Student: The target is an N-acetyltransferase domain-containing protein: MSLHLIKPHARFKESYNNYICELADEERYPLTMDFEHADFDHFLSKLSLYENGSALALGHVACITYWLVEGDEIIGVSNLRPHLNAQILYCGGHIGLGVRPSKRRQNYGSKLLELTIQEAWKLGLEELHIHCYKSNLASAKVIQANNGQLHSEITQDQVIQRYILNKPI

The starting binder is an antibody Fv, numbered sequentially along each chain: VH: EVQLVQSGAEVKKPGSSVKVSCKASGGTFRNFSISWVRQAPGQGLEWMGAIYLRSGNTNYAQKFQGRVTITADESTSTAYMELSSLRSEDTAVYYCARIRPQIKLLDYWGQGTLVTVSS VL: NFMLTQPHSVSESPGKTVTISCTRSSGDIIDSPVQWYQQRPGSAPTTVIYEEDDRPSGVPDRFSGSIDSSSNSASLTISGLKTEDEADYYCQSHEFISNVFIFGGGTKLTVL

Structure prediction before any mutation:
Amino acid sequence: MSLHLIKPHARFKESYNNYICELADEERYPLTMDFEHADFDHFLSKLSLYENGSALALGHVACITYWLVEGDEIIGVSNLRPHLNAQILYCGGHIGLGVRPSKRRQNYGSKLLELTIQEAWKLGLEELHIHCYKSNLASAKVIQANNGQLHSEITQDQVIQRYILNKPI
Amino acid sequence: EVQLVQSGAEVKKPGSSVKVSCKASGGTFRNFSISWVRQAPGQGLEWMGAIYLRSGNTNYAQKFQGRVTITADESTSTAYMELSSLRSEDTAVYYCARIRPQIKLLDYWGQGTLVTVSS
Amino acid sequence: NFMLTQPHSVSESPGKTVTISCTRSSGDIIDSPVQWYQQRPGSAPTTVIYEEDDRPSGVPDRFSGSIDSSSNSASLTISGLKTEDEADYYCQSHEFISNVFIFGGGTKLTVL
Repeated sequence: MSLHLIKPHARFKESYNNYICELADEERYPLTMDFEHADFDHFLSKLSLYENGSALALGHVACITYWLVEGDEIIGVSNLRPHLNAQILYCGGHIGLGVRPSKRRQNYGSKLLELTIQEAWKLGLEELHIHCYKSNLASAKVIQANNGQLHSEITQDQVIQRYILNKPI
Repeated sequence: EVQLVQSGAEVKKPGSSVKVSCKASGGTFRNFSISWVRQAPGQGLEWMGAIYLRSGNTNYAQKFQGRVTITADESTSTAYMELSSLRSEDTAVYYCARIRPQIKLLDYWGQGTLVTVSS
Repeated sequence: NFMLTQPHSVSESPGKTVTISCTRSSGDIIDSPVQWYQQRPGSAPTTVIYEEDDRPSGVPDRFSGSIDSSSNSASLTISGLKTEDEADYYCQSHEFISNVFIFGGGTKLTVL
């Protein structure tokens, strides 16, 4: 079974609950990982509404949720935000991602980022703002391999590199 | 459940320093981000600064830049705020609070530490 | 950095509704999350509203929050006012360029 992105599906309920359990007290990131999920059908419906820009909480932007899966396991989650507000443009960018704790440091984050960049191009985005921690060399390599240009560095919780990527011709 | 327990009240002379502690429990301390907020008697809340424990990065409000130092000790799960060159207007209750960085919320607060600066 | 302005005090009778405003001086109120804290005398603040209109577990649904972009403000509304709601209320936002947290000046709510 190959690694691939899916949109959220009820088939993965058990794996999702185990992923949340592994996170314990870690920050639930990207944003949609912080949604209530006990009623899983309601959770999936909320993700679909957020994809369509409907019923957004105040200050949130529309986002598409992808799950990186292998077999019956969710490995990681990405949120693709096609349209940014001022805060997310400054810190966050078009893509947020997280990797399941038990699957970290196995290059899954790099694969998740690469696949999510390709989904952004398929949606017709012409320019991506992708931000990564300066310490995350693997993400920087993926961004640079996709013609990302370092725009700036800012300091928040860590030093963050802000890249701009243009859709290839 | 996350809990933040602070050190006891202190009386200090002008020109000295104070170091207030904030011991965390109920979570993985390395994942914490801790703010310090003060409140002078009869006054509002004033943000002083924060430490983000995963990176060790600190950020301070402009007003306190150069006088405040926020540190942490992972072995004791304790954050510290040190304020130097104390003045009478630094008399306040000092709180530590955990930051939820994604939403910029101070979700758990310590009980507060009264620092009195008088001659 | 911007300022958040709140009325110094508000008062209302039990059972009535009160609204506390929080106006942002520069930039857009929607640029960053807005939180509301309740502080009773001698106690640490506690969250009553986060992310503009969400309630933590245990906060009664008579507490609600809203945003008005045209006035560049957030509001905390407390309906069915009870004497236990008498407290100081602070709004808080975040300046994302400097990564600083900004509190409003606080509003003393008197119930009577």

What does the site look like?

Tutor: The structures and changes in binding here all come from computation, not experiment. The heavy chain faces an acidic region of the target that includes Asp25, Glu27, Asp34 and Asp157. Light CDR3 lies against target Ala86, Gln87, Tyr90 and Gln156, while light CDR2 meets target Leu58 and His60.

Student: Does isoleucine in place of heavy Thr28, with serine in place of heavy Asn31, give better affinity than the starting template has?

Tutor: No, predicted affinity is far poorer. Heavy Thr28 hydrogen-bonds to target Asp25 through backbone and side chain, while heavy Asn31 only grazes target Asp25 and Glu26. The variant cannot be placed reliably. Losing the threonine hydroxyl may matter, but the mutations are not tested separately.

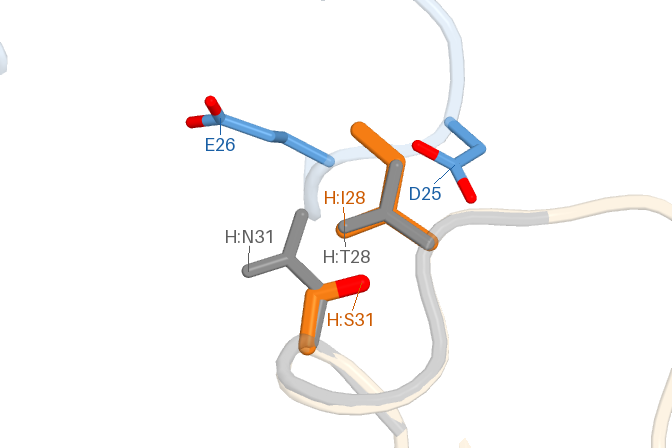
Isoleucine in place of heavy Thr28 and serine in place of heavy Asn31, overlaid on the template pose, with old side chains gray, new ones orange and target Asp25 and Glu26 blue. Here and below, any dashes link polar atoms that lie close in one sampled model; the text goes by what most predictions agree on, which may be fewer bonds.

Student: Does leucine in place of light Asp31, with aspartate in place of light Ile97, weaken or strengthen the association?

Tutor: It weakens it in the prediction, leaving the pose uncertain. Light Asp31 is peripheral, but light Ile97 rests against target Tyr90 and forms a backbone hydrogen bond to it. A charged aspartate plausibly suits that aromatic surface less well.

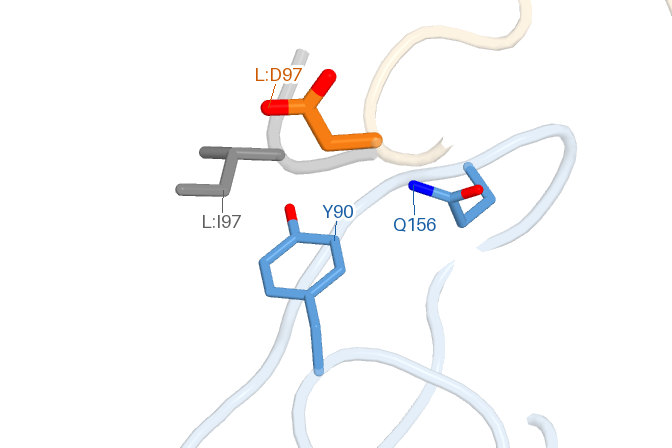
Aspartate in place of light Ile97, with target Tyr90 and Gln156.

Student: Would glutamate in place of heavy Gln102 tighten or loosen the grip?

Tutor: It is expected to loosen it greatly. This CDR3 glutamine lies against target Glu27, bonds to it through its own backbone, and hydrogen-bonds to the backbone of target Arg28. No dependable pose emerges for glutamate, which probably suffers from losing the amide donor and bringing negative charge among acids.

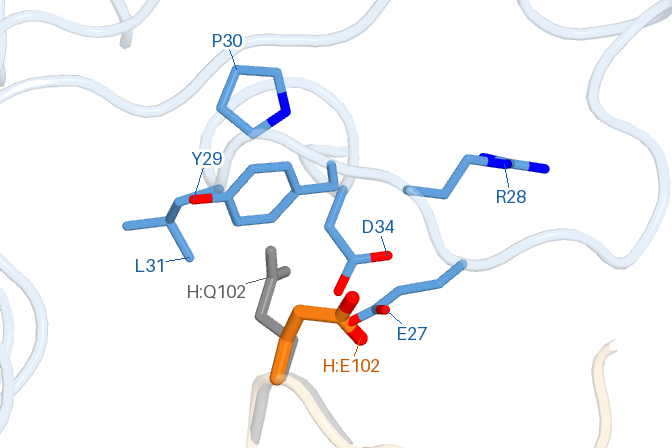
Glutamate in place of heavy Gln102, overlaid on the template pose, with target Glu27, Arg28 and Asp34.

Student: Is binding increased, decreased or unchanged with serine in place of heavy Lys104 and phenylalanine in place of light Ile97?

Tutor: Predicted binding is sharply decreased. Heavy Lys104 only brushes target Gln87, whereas light Ile97 sits on target Tyr90. The new contacts are uncertain, so crowding by the ring and loss of positive charge are both possible causes.

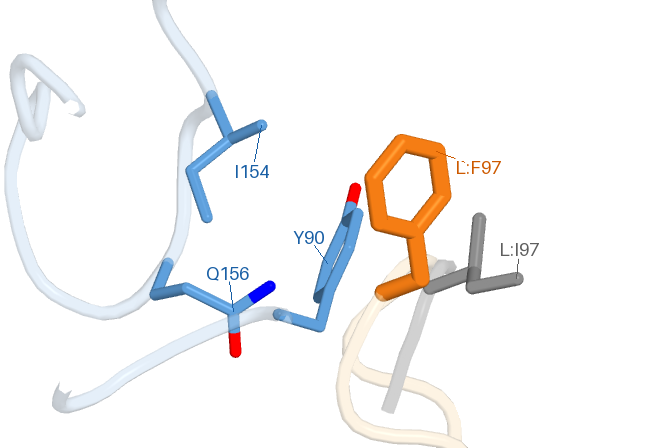
Phenylalanine in place of light Ile97, overlaid on the template pose, with target Tyr90, Ile154 and Gln156.

Student: What does arginine in place of heavy Asn31, with threonine in place of light Asp53, do to binding?

Tutor: It weakens modelled binding. Heavy Asn31 skims target Asp25 and Glu26, and light Asp53 skims target Leu58. With no trustworthy pose for the variant, these faint contacts do not explain the loss.

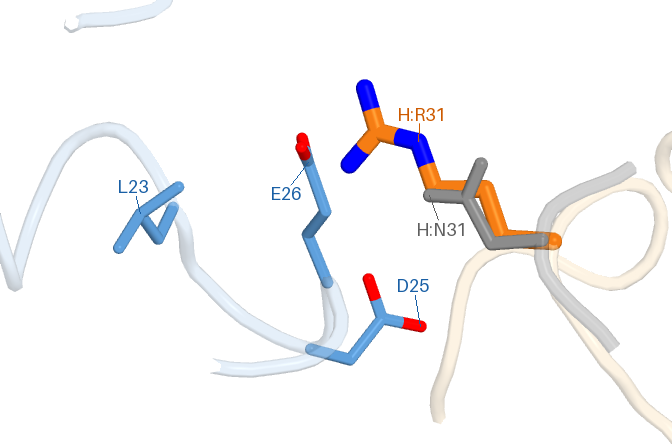
Arginine in place of heavy Asn31, with target Leu23, Asp25 and Glu26.

Student: Does asparagine in place of heavy Pro101 give better affinity than the template has?

Tutor: Yes, predicted affinity is better, and this becomes the template. Proline hardly reaches target Glu27, while asparagine makes a backbone hydrogen bond to it, probably because it has the backbone NH that proline lacks. The gain comes despite heavy Asn57 losing contact with target Asp157.

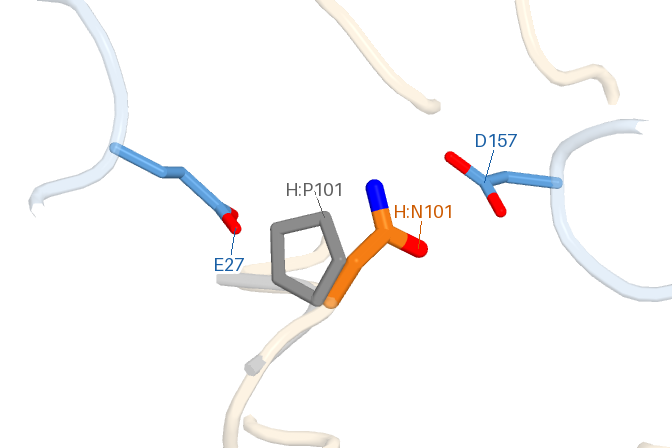
Asparagine in place of heavy Pro101, with target Glu27 and Asp157.

Student: Does serine in place of light Asp31 weaken or strengthen the association?

Tutor: It weakens the computed association. This CDR1 aspartate grazes target Ala86 and Gln87, and serine grazes only Gln87. So small a difference offers no clear explanation.

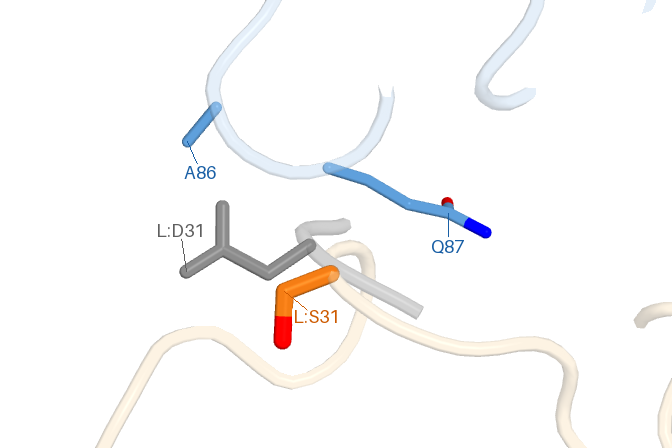
Serine in place of light Asp31, with target Ala86 and Gln87.

Student: Would serine in place of light Asn99 tighten or loosen the grip?

Tutor: Loosen it considerably, by prediction. The asparagine nestles against target Gln156, and the variant has no reliable pose. Serine may be too short to keep that contact.

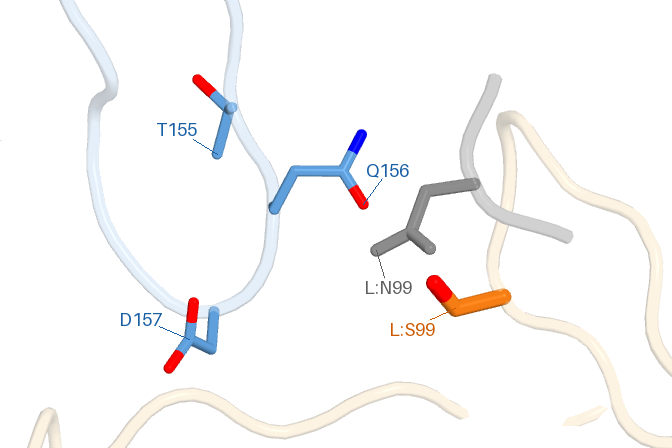
Serine in place of light Asn99, with target Thr155, Gln156 and Asp157.

Student: How would you classify the effect of aspartate in place of heavy Asn31 and isoleucine in place of heavy Tyr52?

Tutor: Computed binding is greatly decreased, and the placement is unclear. Heavy Tyr52, in CDR2, leans on target Asp157, and isoleucine may not fill the ring's space. The new aspartate could also be repelled by target Glu26, which the asparagine just reaches.

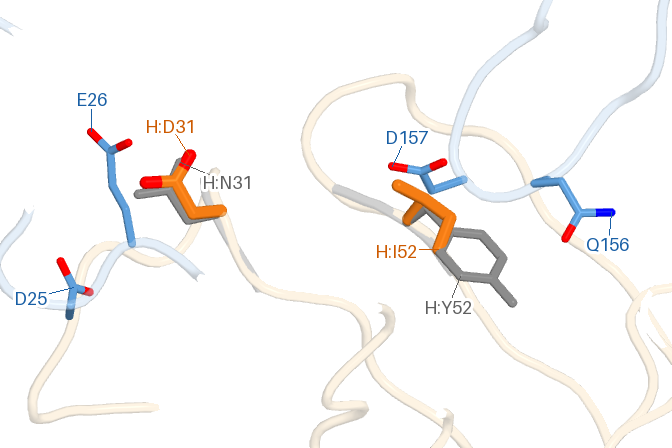
Isoleucine in place of heavy Tyr52 and aspartate in place of heavy Asn31, overlaid on the template pose, with target Asp25, Glu26 and Asp157.

Student: What do leucine in place of light Phe96 and tyrosine in place of light Asn99 do?

Tutor: They weaken predicted binding severely. Light Phe96 spans target Ala86, Gln87 and Tyr90, and its backbone bonds to target Gln156, which light Asn99 also contacts. Leucine may cover less surface, or tyrosine may crowd the site, but there is no firm pose to check.

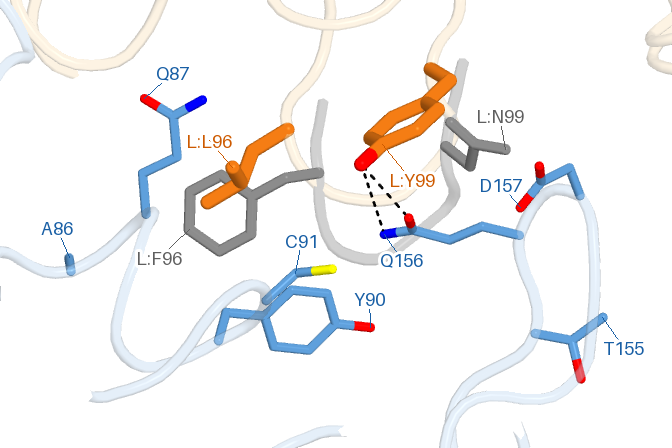
Leucine in place of light Phe96 and tyrosine in place of light Asn99, with target Ala86, Gln87, Tyr90 and Gln156.

Student: Does tryptophan in place of light Ile97 improve affinity?

Tutor: No, expected affinity is much poorer. Isoleucine fits against target Tyr90, while the tryptophan variant cannot be positioned with confidence. This single mutation suggests limited room there, consistent with the earlier phenylalanine variant.

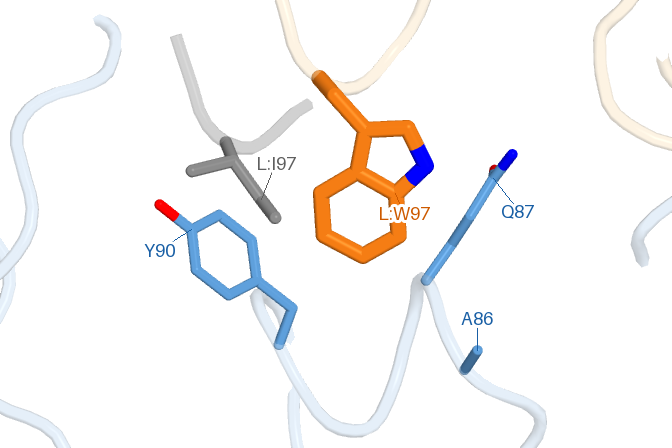
Tryptophan in place of light Ile97, with target Ala86, Gln87 and Tyr90.

Student: Do arginines in place of both heavy Asn101 and heavy Gln102 weaken or strengthen the association?

Tutor: They strengthen it in the model, and both enter the template. Heavy Arg101 keeps the backbone bond to target Glu27 and adds packing and salt bridges with target Glu27 and Asp157. Heavy Arg102 trades the glutamine's hydrogen bonds for contact with target Leu31 and a salt bridge to target Asp34, which heavy Arg100 gives up. Long, positive side chains appear to suit this acidic patch, though neither mutation can take sole credit.

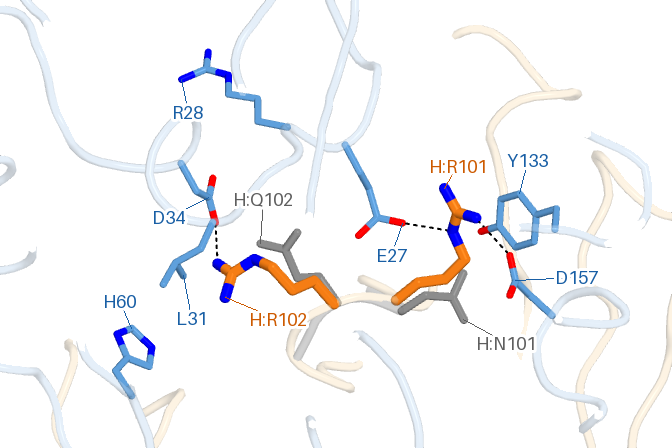
Arginines in place of heavy Asn101 and Gln102, with target Glu27, Leu31, Asp34 and Asp157.

Student: Would isoleucine in place of heavy Asn57, with lysine in place of heavy Arg101, tighten or loosen the grip?

Tutor: It is predicted to tighten it, so both carry forward. Heavy Asn57 touches target Asp157 in the template, whereas isoleucine settles against target Thr155 and Gln158. Lysine keeps the arginine's contacts except the salt bridge to target Glu27, and heavy Thr28 loses its side-chain bond to target Asp25. The new packing may outweigh those losses, or lysine may simply fit better.

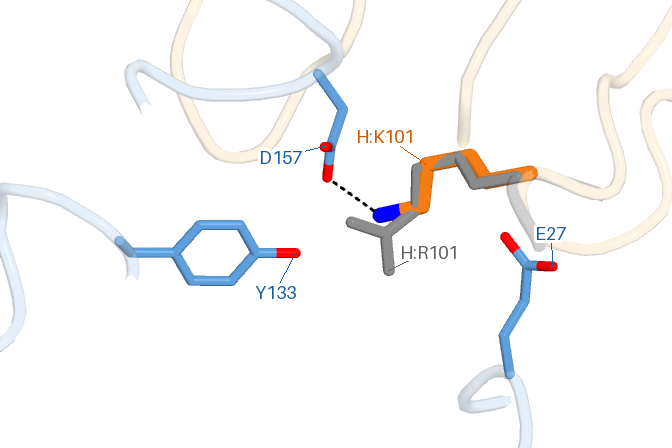
Lysine in place of heavy Arg101, with target Glu27, Tyr133 and Asp157.

Student: Is binding increased, decreased or unchanged with phenylalanine in place of heavy Tyr52 and methionine in place of heavy Ser55?

Tutor: Modelled binding is steeply decreased, with no convincing pose. Heavy Tyr52 lies against target Asp157, while heavy Ser55 hydrogen-bonds to that residue's backbone and touches target Gln158. Methionine adds bulk and removes the bonding hydroxyl, a plausible cause, though the tyrosine hydroxyl goes too.

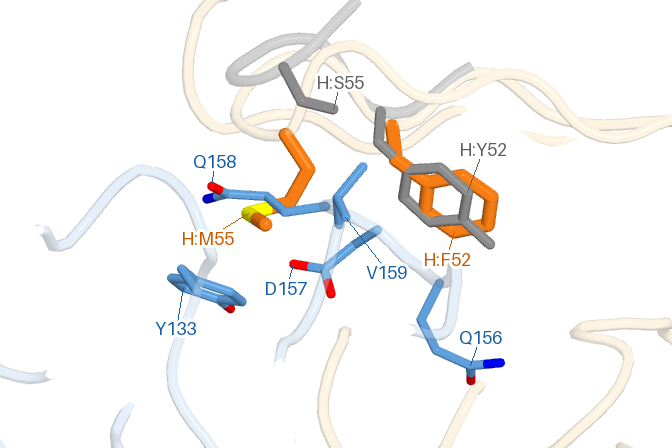
Methionine in place of heavy Ser55 and phenylalanine in place of heavy Tyr52, overlaid on the template pose, with target Asp157, Gln158 and Val159.

Student: What does phenylalanine in place of heavy Tyr52 do alongside methionine in place of heavy Lys101?

Tutor: The pair weakens predicted binding. Both new residues still touch target Asp157, and methionine keeps the backbone bond to target Glu27, but the lysine's salt bridge to Asp157 and packing against Glu27 disappear. Heavy Arg100 also loses a salt bridge to target Glu27. New bonds from heavy Arg98 and Arg100 to target Asp25, and from heavy Arg102 to target Arg28, do not make up the difference. That suggests the lysine's charge matters, although phenylalanine may contribute.

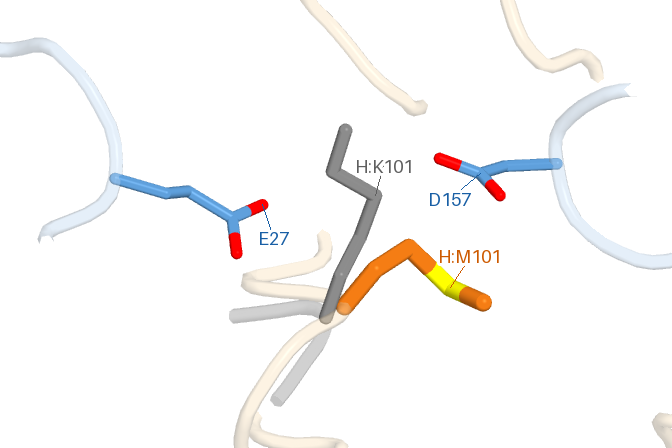
Methionine in place of heavy Lys101, with target Glu27 and Asp157.

Student: Does tyrosine in place of light Phe96, with threonine in place of light Ile97, give better affinity?

Tutor: No, predicted affinity is about equal, and the template stays. Tyrosine preserves the phenylalanine's contacts with target Ala86, Gln87, Tyr90 and Gln156. Threonine still rests on target Tyr90 and adds a backbone hydrogen bond that the current template lacks. Keeping a ring beside a compact, branched residue seems to be tolerated.

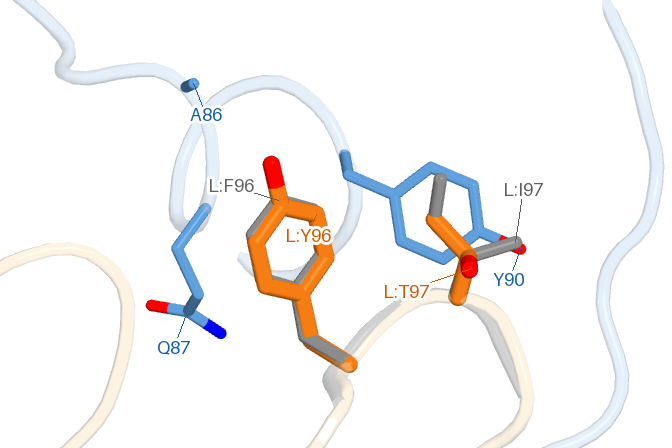
Tyrosine in place of light Phe96 and threonine in place of light Ile97, with target Ala86, Gln87 and Tyr90.

Student: Which design comes out best overall?

Tutor: The one with heavy Ile57, Lys101 and Arg102, which is predicted to bind far better than the start and has a confidently modelled interface: VH: EVQLVQSGAEVKKPGSSVKVSCKASGGTFRNFSISWVRQAPGQGLEWMGAIYLRSGITNYAQKFQGRVTITADESTSTAYMELSSLRSEDTAVYYCARIRKRIKLLDYWGQGTLVTVSS VL: NFMLTQPHSVSESPGKTVTISCTRSSGDIIDSPVQWYQQRPGSAPTTVIYEEDDRPSGVPDRFSGSIDSSSNSASLTISGLKTEDEADYYCQSHEFISNVFIFGGGTKLTVL

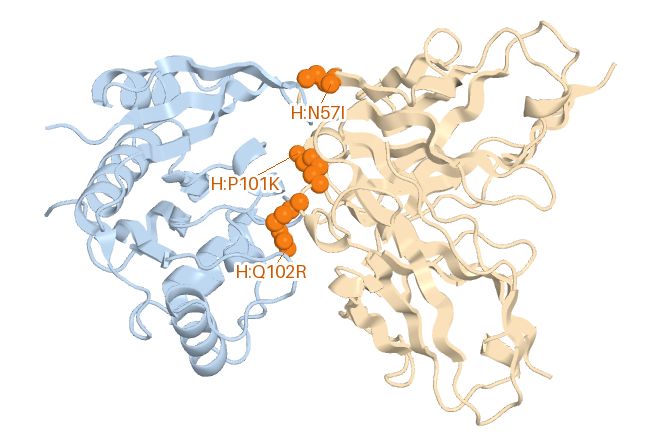
The whole final complex, with the target pale blue, the binder pale orange and the side chains that differ from the start as orange spheres.

Student: So what does this target want from a binder?

Tutor: The predictions favor long, positive side chains in heavy CDR3, where Arg100, Lys101 and Arg102 pair with target Glu27, Asp157 and Asp34 respectively. Against target residues 155 to 158, they favor tyrosine at heavy 52, a small hydrogen-bonding serine at heavy 55 and a nonpolar isoleucine at heavy 57, although that evidence comes from paired mutations. In light CDR3, they favor an aromatic ring at 96 and a compact, branched residue at 97 against target Tyr90, with asparagine at light 99 against target Gln156.

They argue against proline at heavy 101, negative charge at heavy 102, large rings at light 97 and serine at light 99. Even lightly contacting positions such as light Asp31 deserve care, since a mutation there can cost predicted affinity.